# Nanobody substitutions against a formamidopyrimidine-DNA glycosylase domain

The target is a formamidopyrimidine-DNA glycosylase catalytic domain-containing protein from Chitinophagales.

Target sequence: MPEGPSILHLRSELLPFKNKIVKKAGGYGPMPTKWINGKRLLDISTWGKHLLLVFPNGTVRVHLGLFGEVIINERKKINRSFFLEFAKDEINGYVVGAEKLKASPEEVYDWRVDILSKDFDADYIKI

Starting nanobody, numbered sequentially like the target: QVQLVESGGGLVQAGGSLRLSCAASGSIFEILVAGWYRQAPGKQRELVAAISVLDRIKYADSVKGRFTISRDNAKNTVYLQMNSLKPGDTAVYYCNLLVQIERREPEYWGQGTQVTVSS

Here is the predicted structure of the unmutated complex.
């Protein structure tokens, strides 16, 4: 586990993308991504060690796990697990898990409660 | 399409050594993360060691200095060298691989191999 509040720092680095339109989403991960194309990134939040990317028609939960990295405007030699490409910039996730949650921002609260009841440890509650 | 073949478990006296192997068969592009987990009777499955495609390694505190994870990319095989074994290391050990195949990143688990350390 990386030391320090790396997920909160990542959120702050990603805030400039709030309200920008995703031109293309993709990646080698199992989550279908076409539903994100053409959508505005409405909000970026965190919950425990999870990054939440909120769109009008769903929320992407990104989990970095032990070795995940999310980097801006830079590509490594391996294939991206998940990515968002904007007009001039891109967000690239490597060795990350990504999944689609709930259809609207109003439902994100219920998702957070569900995660606490299943697999979340006490440290994630302190978001 | 991908099968994991685990080997190397068994019965060993305290202080002894075992080497676990996990070979991935099938066409894969890359092993992104390889890990060994263990589960003792009545306990939760816990991480023992993991290694990433970029050679970053993590060990459980209880095995640091005694266990070594490594990989051989040419053989798509991951190893766990277990030295100075203790009765508390007795568990079923599971190999876990996160791989890239074509345009997917599936996760695979082995069936588990028993390691029993007698005092």
């Amino acid at each position: 586990m990386p030391e320090g509040p790396s997920i909160l720092h990542l959120r702050s680095e990603l805030l400039p993308f709030k309200n920008k339109i995703v031109k293309k989403a993709g990646g080698y991960g199992p989550m279908p991504t076409k539903w994100i194309n053409g959508k505005r990134l409405l909000d970026i939040s965190t919950w425990g060690k999870h990054l939440l990317l909120v769109f009008p028609n769903g929320t992407v939960r990104v989990h970095l796990g032990l070795f995940g990295e999310v980097i801006i405007n830079e590509r490594k030699k391996i294939n991206r697990s998940f990515f968002l490409e904007f007009a001039k910039d891109e967000i690239n996730g490597y060795v990350v898990g990504a999944e689609k949650l709930k259809a609207s921002p109003e439902e994100v609260y219920d998702w957070r409660v569900d995660i606490l009841s299943k697999d979340f440890d006490a440290d994630y509650i302190k978001i | 399409q991908v099968q994991l073949v685990e080997s190397g478990g068994g019965l060993v006296q305290a202080g002894g050594s075992l080497r676990l192997s996990c070979a991935a068969s099938g066409s894969i592009f890359e092993i992104l993360v390889a890990g060994w987990y263990r589960q003792a009777p009545g306990k939760q499955r816990e991480l023992v060691a993991a290694i990433s495609v970029l050679d970053r390694i993590k060990y459980a505190d209880s095995v640091k200095g005694r266990f070594t994870i490594s990989r051989d990319n040419a053989k798509n095989t991951v190893y766990l060298q277990m030295n100075s074994l203790k009765p508390g290391d007795t568990a079923v050990y599971y190999c876990n691989l996160l791989v890239q195949i074509e345009r997917r990143e599936p996760e695979y688990w082995g069936q588990g191999t028993q390691v029993t350390v007698s005092s």

All structures and binding effects described here are computed predictions, not laboratory measurements.

## Gln100Ser, Arg104Trp and Glu105Ile

What happens when CDR3 takes Gln100Ser, Arg104Trp and Glu105Ile? The mutant is a far poorer predicted binder, with no reliable placement on the target. Gln100 hydrogen-bonds to the target's Asn79 and Glu105 to its Ser81, and both lie against its Tyr28, which Arg104 only grazes. Serine may be too short to bond, and isoleucine's side chain cannot. The starting nanobody remains the working design.

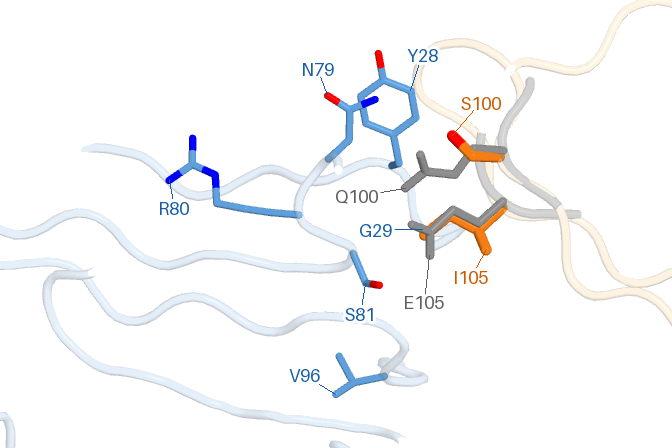
Gln100Ser and Glu105Ile overlaid on the earlier pose near target Tyr28, Asn79 and Ser81, with old side chains gray, new ones orange and target residues blue. Here and below, any dashes link polar atoms that lie close in one sampled model; a bond that most other predictions lack is treated as absent in the text.

## Ser52Val and Arg56Tyr

How does CDR2 respond to Ser52Val and Arg56Tyr? Predicted binding is much poorer, and the pose becomes uncertain. Both original residues rest against the target's Phe67, and Arg56 forms a salt bridge with its Glu69. Tyrosine lacks that charge, while branched valine may crowd the ring.

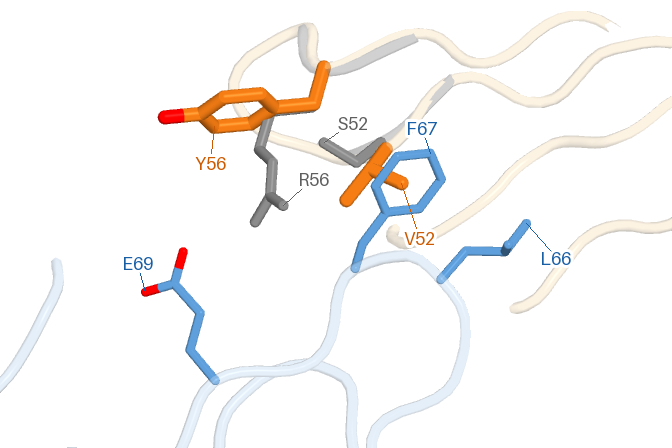
Ser52Val and Arg56Tyr overlaid on the earlier pose near target Phe67 and Glu69.

## Val53Tyr, Arg103Lys and Glu107Asp

What comes of Val53Tyr in CDR2 with Arg103Lys and Glu107Asp in CDR3? This is a far better predicted binder, and it becomes the working design. Val53 met the target's Ile78, whereas Tyr53 also reaches its Val95. Position 103 still only brushes target Tyr28, and 107 makes no lasting contact.

The binder's Leu32 and Gln100 gain packing against target Ile78 and Asn79, respectively, while Arg56 loses its salt bridge. A ring covering more hydrophobic surface is a plausible cause, though the substitutions are not tested separately.

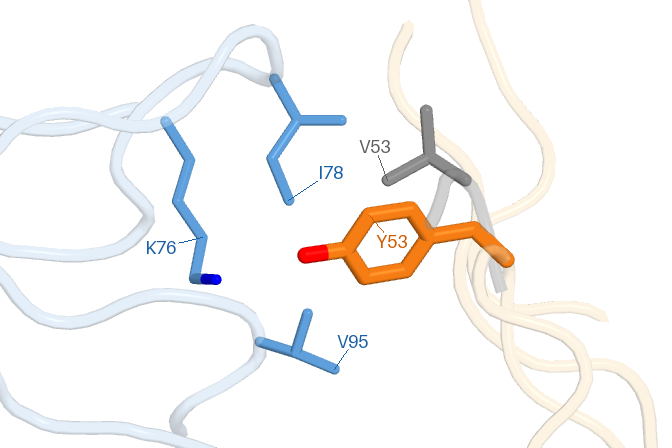
Val53Tyr with target Lys76, Ile78 and Val95.

## Leu32Val and Ser52Tyr

What do Leu32Val in CDR1 and Ser52Tyr in CDR2 do? They give a much poorer predicted binder with no dependable pose, and are dropped. Leu32 covers the target's Ile78 and Val95, which shorter valine may not reach. Tyrosine could be too bulky where Ser52 meets target Phe67.

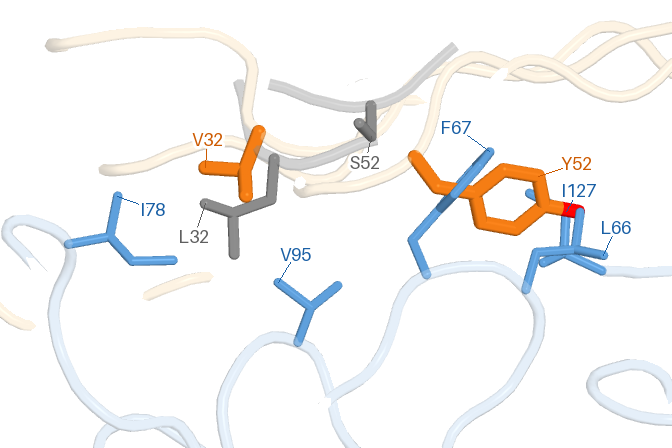
Leu32Val and Ser52Tyr overlaid on the earlier pose near target Phe67, Ile78 and Val95.

## Phe29Ala and Leu98Trp

Where do Phe29Ala in CDR1 and Leu98Trp in CDR3 lead? The result is a better predicted binder and the new working design. Leu98 only skimmed the target's Val95, but Trp98 spreads over Val95, Val96, Lys126 and Ile127. Its broad ring probably suits this largely hydrophobic patch, although Phe29Ala, making no steady contact before or after, could act indirectly. The binder's Glu30 also replaces Leu32 against target Ile78.

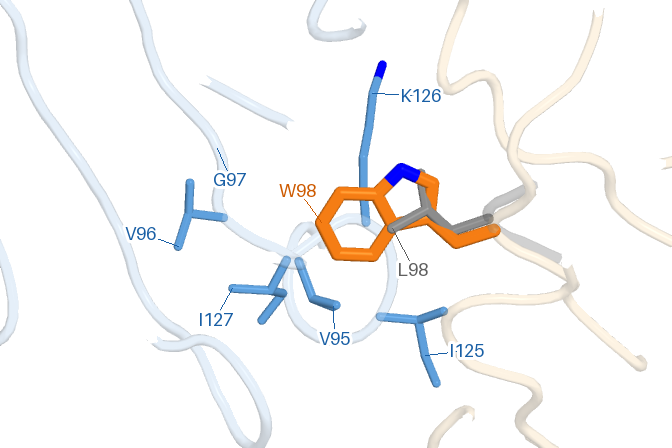
Leu98Trp with target Val95, Val96, Lys126 and Ile127.

## Trp98Leu and Gln100Arg

How does CDR3 fare with Trp98Leu and Gln100Arg? The mutant is a far poorer predicted binder and cannot be placed reliably. Leucine presumably gives up tryptophan's coverage of target Val95 and its neighbors. Arginine, longer and charged, may not reproduce Gln100's hydrogen bonds to target Asn79, including its backbone.

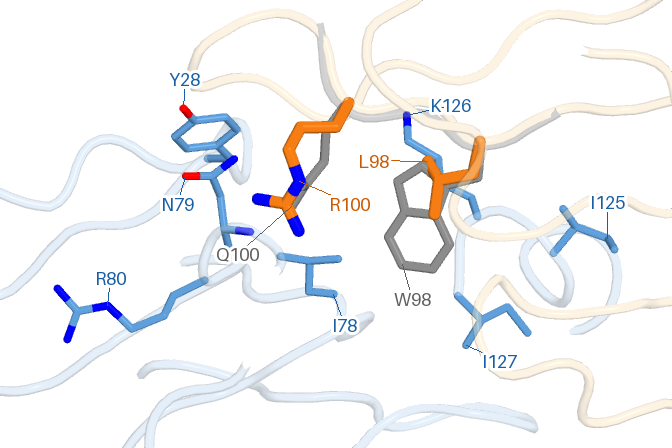
Trp98Leu and Gln100Arg overlaid on the earlier pose near target Asn79 and Lys126.

## Ile51Pro and Ser52Thr

What follows from Ile51Pro and Ser52Thr in CDR2? Again the predicted binder is much poorer, its position unresolved. Ile51 grazes the target's Phe67 and Ser52 sits against it. Proline may distort the backbone here, so threonine's extra methyl group cannot be judged alone.

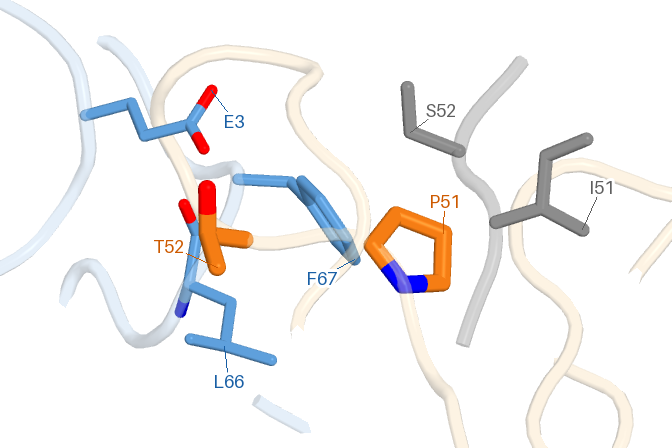
Ile51Pro and Ser52Thr overlaid on the earlier pose near target Leu66 and Phe67.

## Gly35Asp, Leu54Ile and Arg56Ser

What about Gly35Asp in CDR1 with Leu54Ile and Arg56Ser in CDR2? Together they make a far poorer predicted binder. Ser56 still meets the target's Phe67, Ile54 loses only leucine's faint contact with its Glu69, and position 35 has no steady contact either way. These contacts do not explain so large a drop. Aspartate might disturb the nanobody where glycine needed little room.

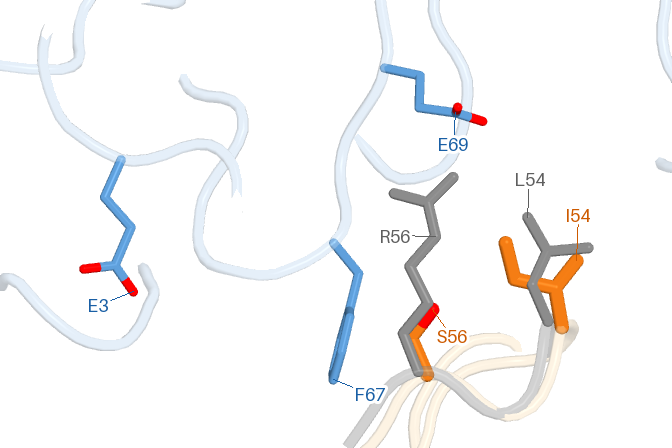
Leu54Ile and Arg56Ser with target Phe67 and Glu69.

## Trp98Leu, Gln100Arg and Lys103Arg

What if Lys103Arg joins Trp98Leu and Gln100Arg in CDR3? This too is a far poorer predicted binder than the working design, without a settled pose. Lys103 now lies against the target's Tyr28, but the other two substitutions already gave a large drop without this one, so little is learned about position 103.

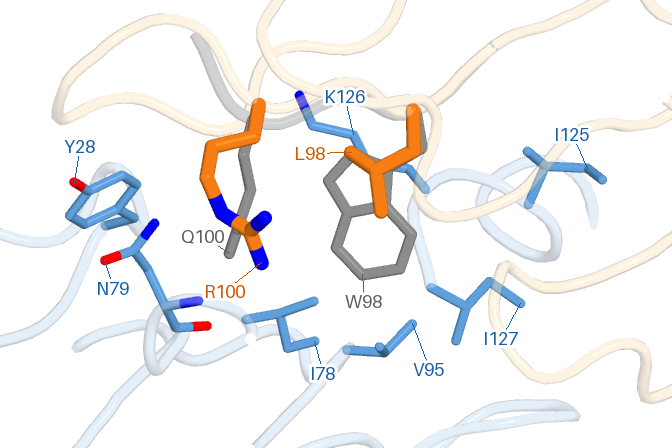
Trp98Leu and Gln100Arg overlaid on the earlier pose near target Asn79, Val95 and Ile127.

## Ser52Trp and Glu105Leu

How do Ser52Trp in CDR2 and Glu105Leu in CDR3 perform? A much poorer predicted binder results, with no trustworthy pose. Glu105 lies against the target's Tyr28, pairs with it backbone to backbone, and hydrogen-bonds to its Ser81. Leucine's side chain offers no such bond, and tryptophan may overfill serine's place beside target Phe67.

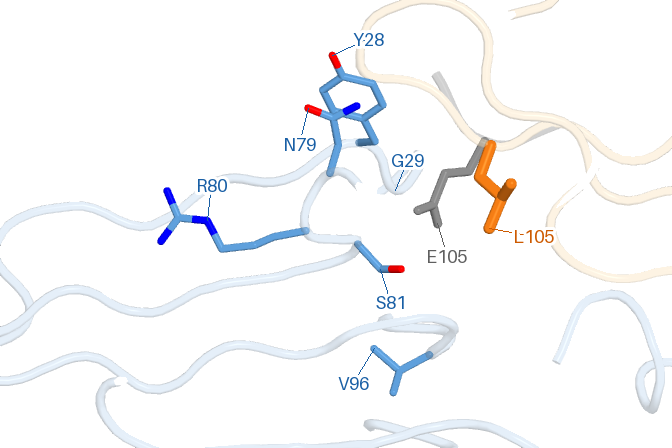
Glu105Leu overlaid on the earlier pose near target Tyr28 and Ser81.

## Gly35Leu and Ile57Leu

What is the effect of Gly35Leu in CDR1 and Ile57Leu in CDR2? Predicted binding is far poorer, and no clear pose emerges. Gly35 has no lasting target contact and Ile57 only brushes target Phe67, so contacts offer little explanation. As with aspartate, a side chain at 35 may crowd the nanobody itself.

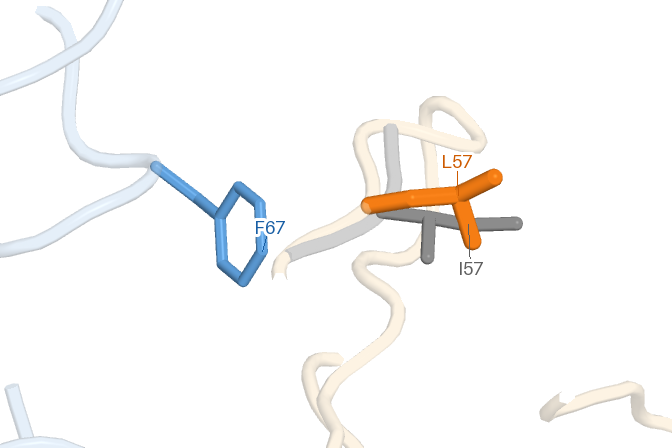
Ile57Leu overlaid on the earlier pose near target Phe67.

## Ile57Thr, Trp98Leu and Gln100Tyr

What does Ile57Thr in CDR2 bring alongside Trp98Leu and Gln100Tyr in CDR3? The combination is a much poorer predicted binder whose placement is doubtful. Ile57's contact with target Phe67 is marginal, so suspicion falls on losing Trp98's hydrophobic coverage and Gln100's bonds to target Asn79. Earlier designs held a pose with Leu98, and every Gln100 mutant loses it, which points toward the glutamine.

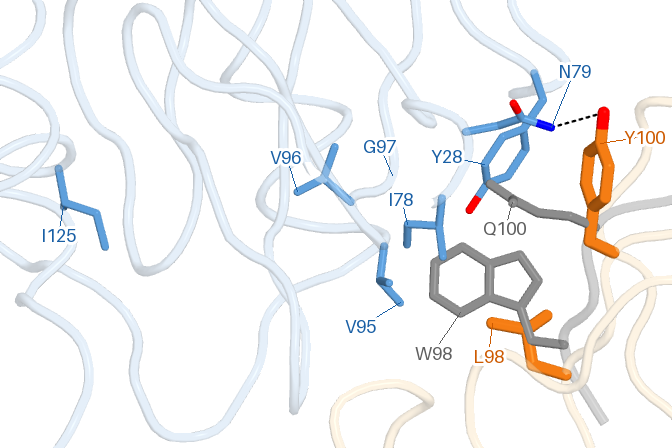
Trp98Leu and Gln100Tyr with target Tyr28, Asn79 and Val95.

## Tyr53Met and Glu105Tyr

How does the design take Tyr53Met in CDR2 and Glu105Tyr in CDR3? The mutant is a far poorer predicted binder, lacking a convincing pose. Flexible methionine may cover the target's Ile78 and Val95 less well than a ring. Tyrosine at 105 can hydrogen-bond, but probably not with the geometry Glu105 presents to target Ser81.

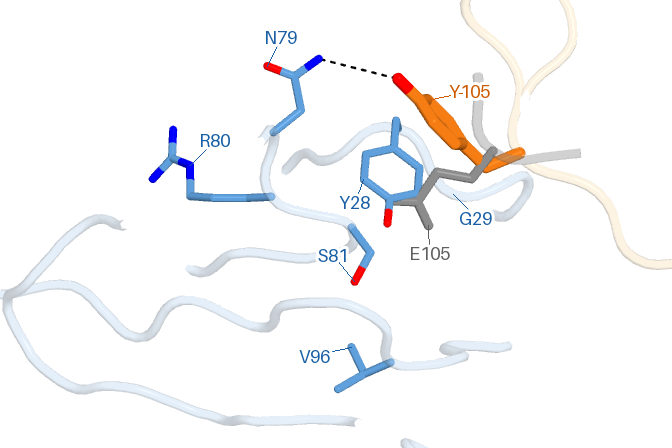
Glu105Tyr with target Tyr28 and Ser81.

## Arg56Gln and Ile57Leu

What happens with Arg56Gln and Ile57Leu in CDR2? The pair yields a much poorer predicted binder with an uncertain pose. Arg56 lies against the target's Phe67, while Ile57 just grazes it. Arginine's long, flat-tipped side chain may suit that ring better than glutamine, though Ile57Leu also featured in an earlier large drop.

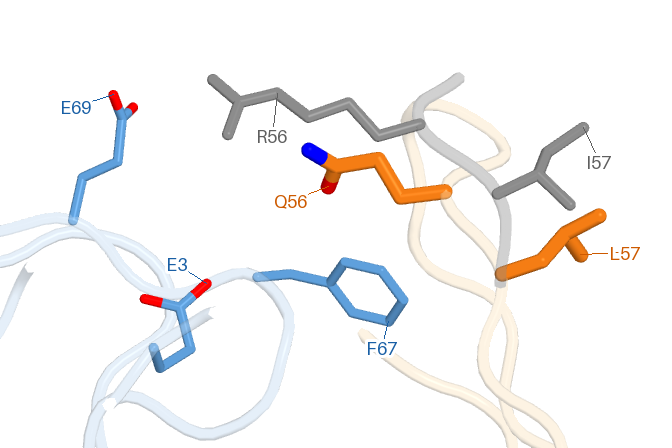
Arg56Gln and Ile57Leu with target Phe67 and Glu69.

## Ala29Gln and Leu54Asp

What results from Ala29Gln in CDR1 and Leu54Asp in CDR2? This mutant is a better predicted binder and becomes the working design. Gln29 lightly touches the target's Tyr28, where alanine made no steady contact. Asp54 trades leucine's faint contact with target Glu69 for a like charge close to it, normally unfavorable. The contacts do not account for the gain.

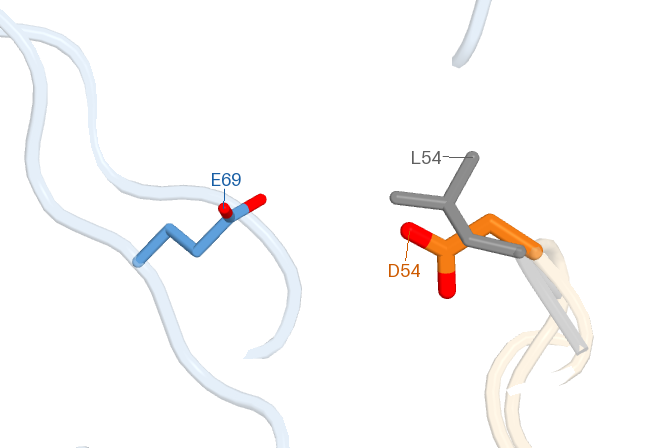
Leu54Asp with target Glu69.

## Ser52Trp and Tyr53Lys

How do Ser52Trp and Tyr53Lys affect CDR2? They produce a far poorer predicted binder that cannot be positioned reliably, so the working design stands. Tryptophan may again be too large beside the target's Phe67, and lysine brings a charge to where Tyr53 covers its hydrophobic Ile78 and Val95.

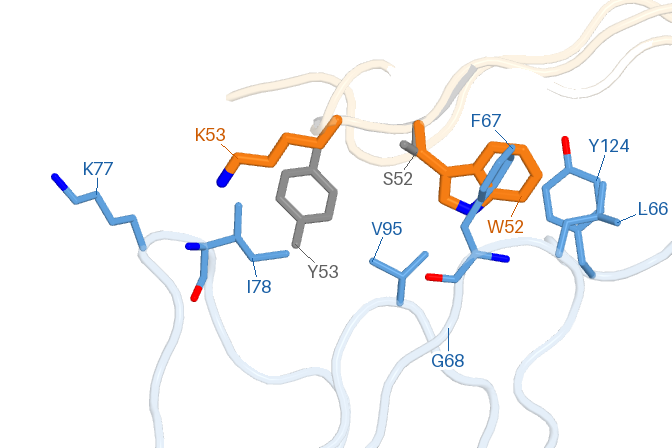
Ser52Trp and Tyr53Lys overlaid on the earlier pose near target Phe67, Ile78 and Val95.

## What this target wants from a binder

The best design overall carries Phe29Gln, Val53Tyr, Leu54Asp, Leu98Trp, Arg103Lys and Glu107Asp. It is a far better predicted binder than the starting nanobody, with a confidently modelled interface.

Final sequence: QVQLVESGGGLVQAGGSLRLSCAASGSIQEILVAGWYRQAPGKQRELVAAISYDDRIKYADSVKGRFTISRDNAKNTVYLQMNSLKPGDTAVYYCNLWVQIEKREPDYWGQGTQVTVSS

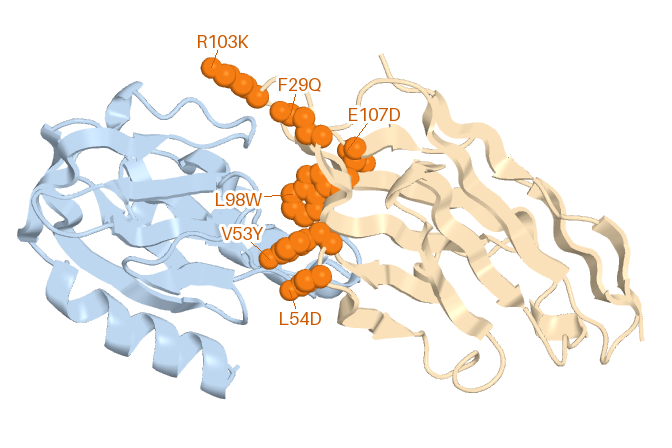
The final complex, with the target pale blue, the binder pale orange and side chains that differ from the start as orange spheres.

The predictions favor large aromatic side chains on the target's hydrophobic surface: Tyr53 over Ile78 and Val95, and Trp98 over Val95 and Val96. The binder's Glu30 and Leu32 add contact with Ile78 and Val95, respectively.

Around target Tyr28, they favor polar CDR3 residues, with Gln100 bonding to target Asn79, Glu105 bonding to target Ser81, and Lys103 against the ring. At target Phe67, they favor compact Val33, Ala50 and Ser52 together with long Arg56, which in the final design also bonds to that residue's backbone. Further out, the binder's Lys58 meets target Leu66, framework Gln44 meets Lys118, Asn96 meets Ile125, and Asp107 meets Ile125 and Lys126.

The predictions argue against enlarging Ser52 or Gly35, putting proline at 51, or replacing Arg56, Gln100, Glu105 or either aromatic residue. Every mutant combines substitutions, so these preferences are inferences from recurring patterns, with no single position tested alone.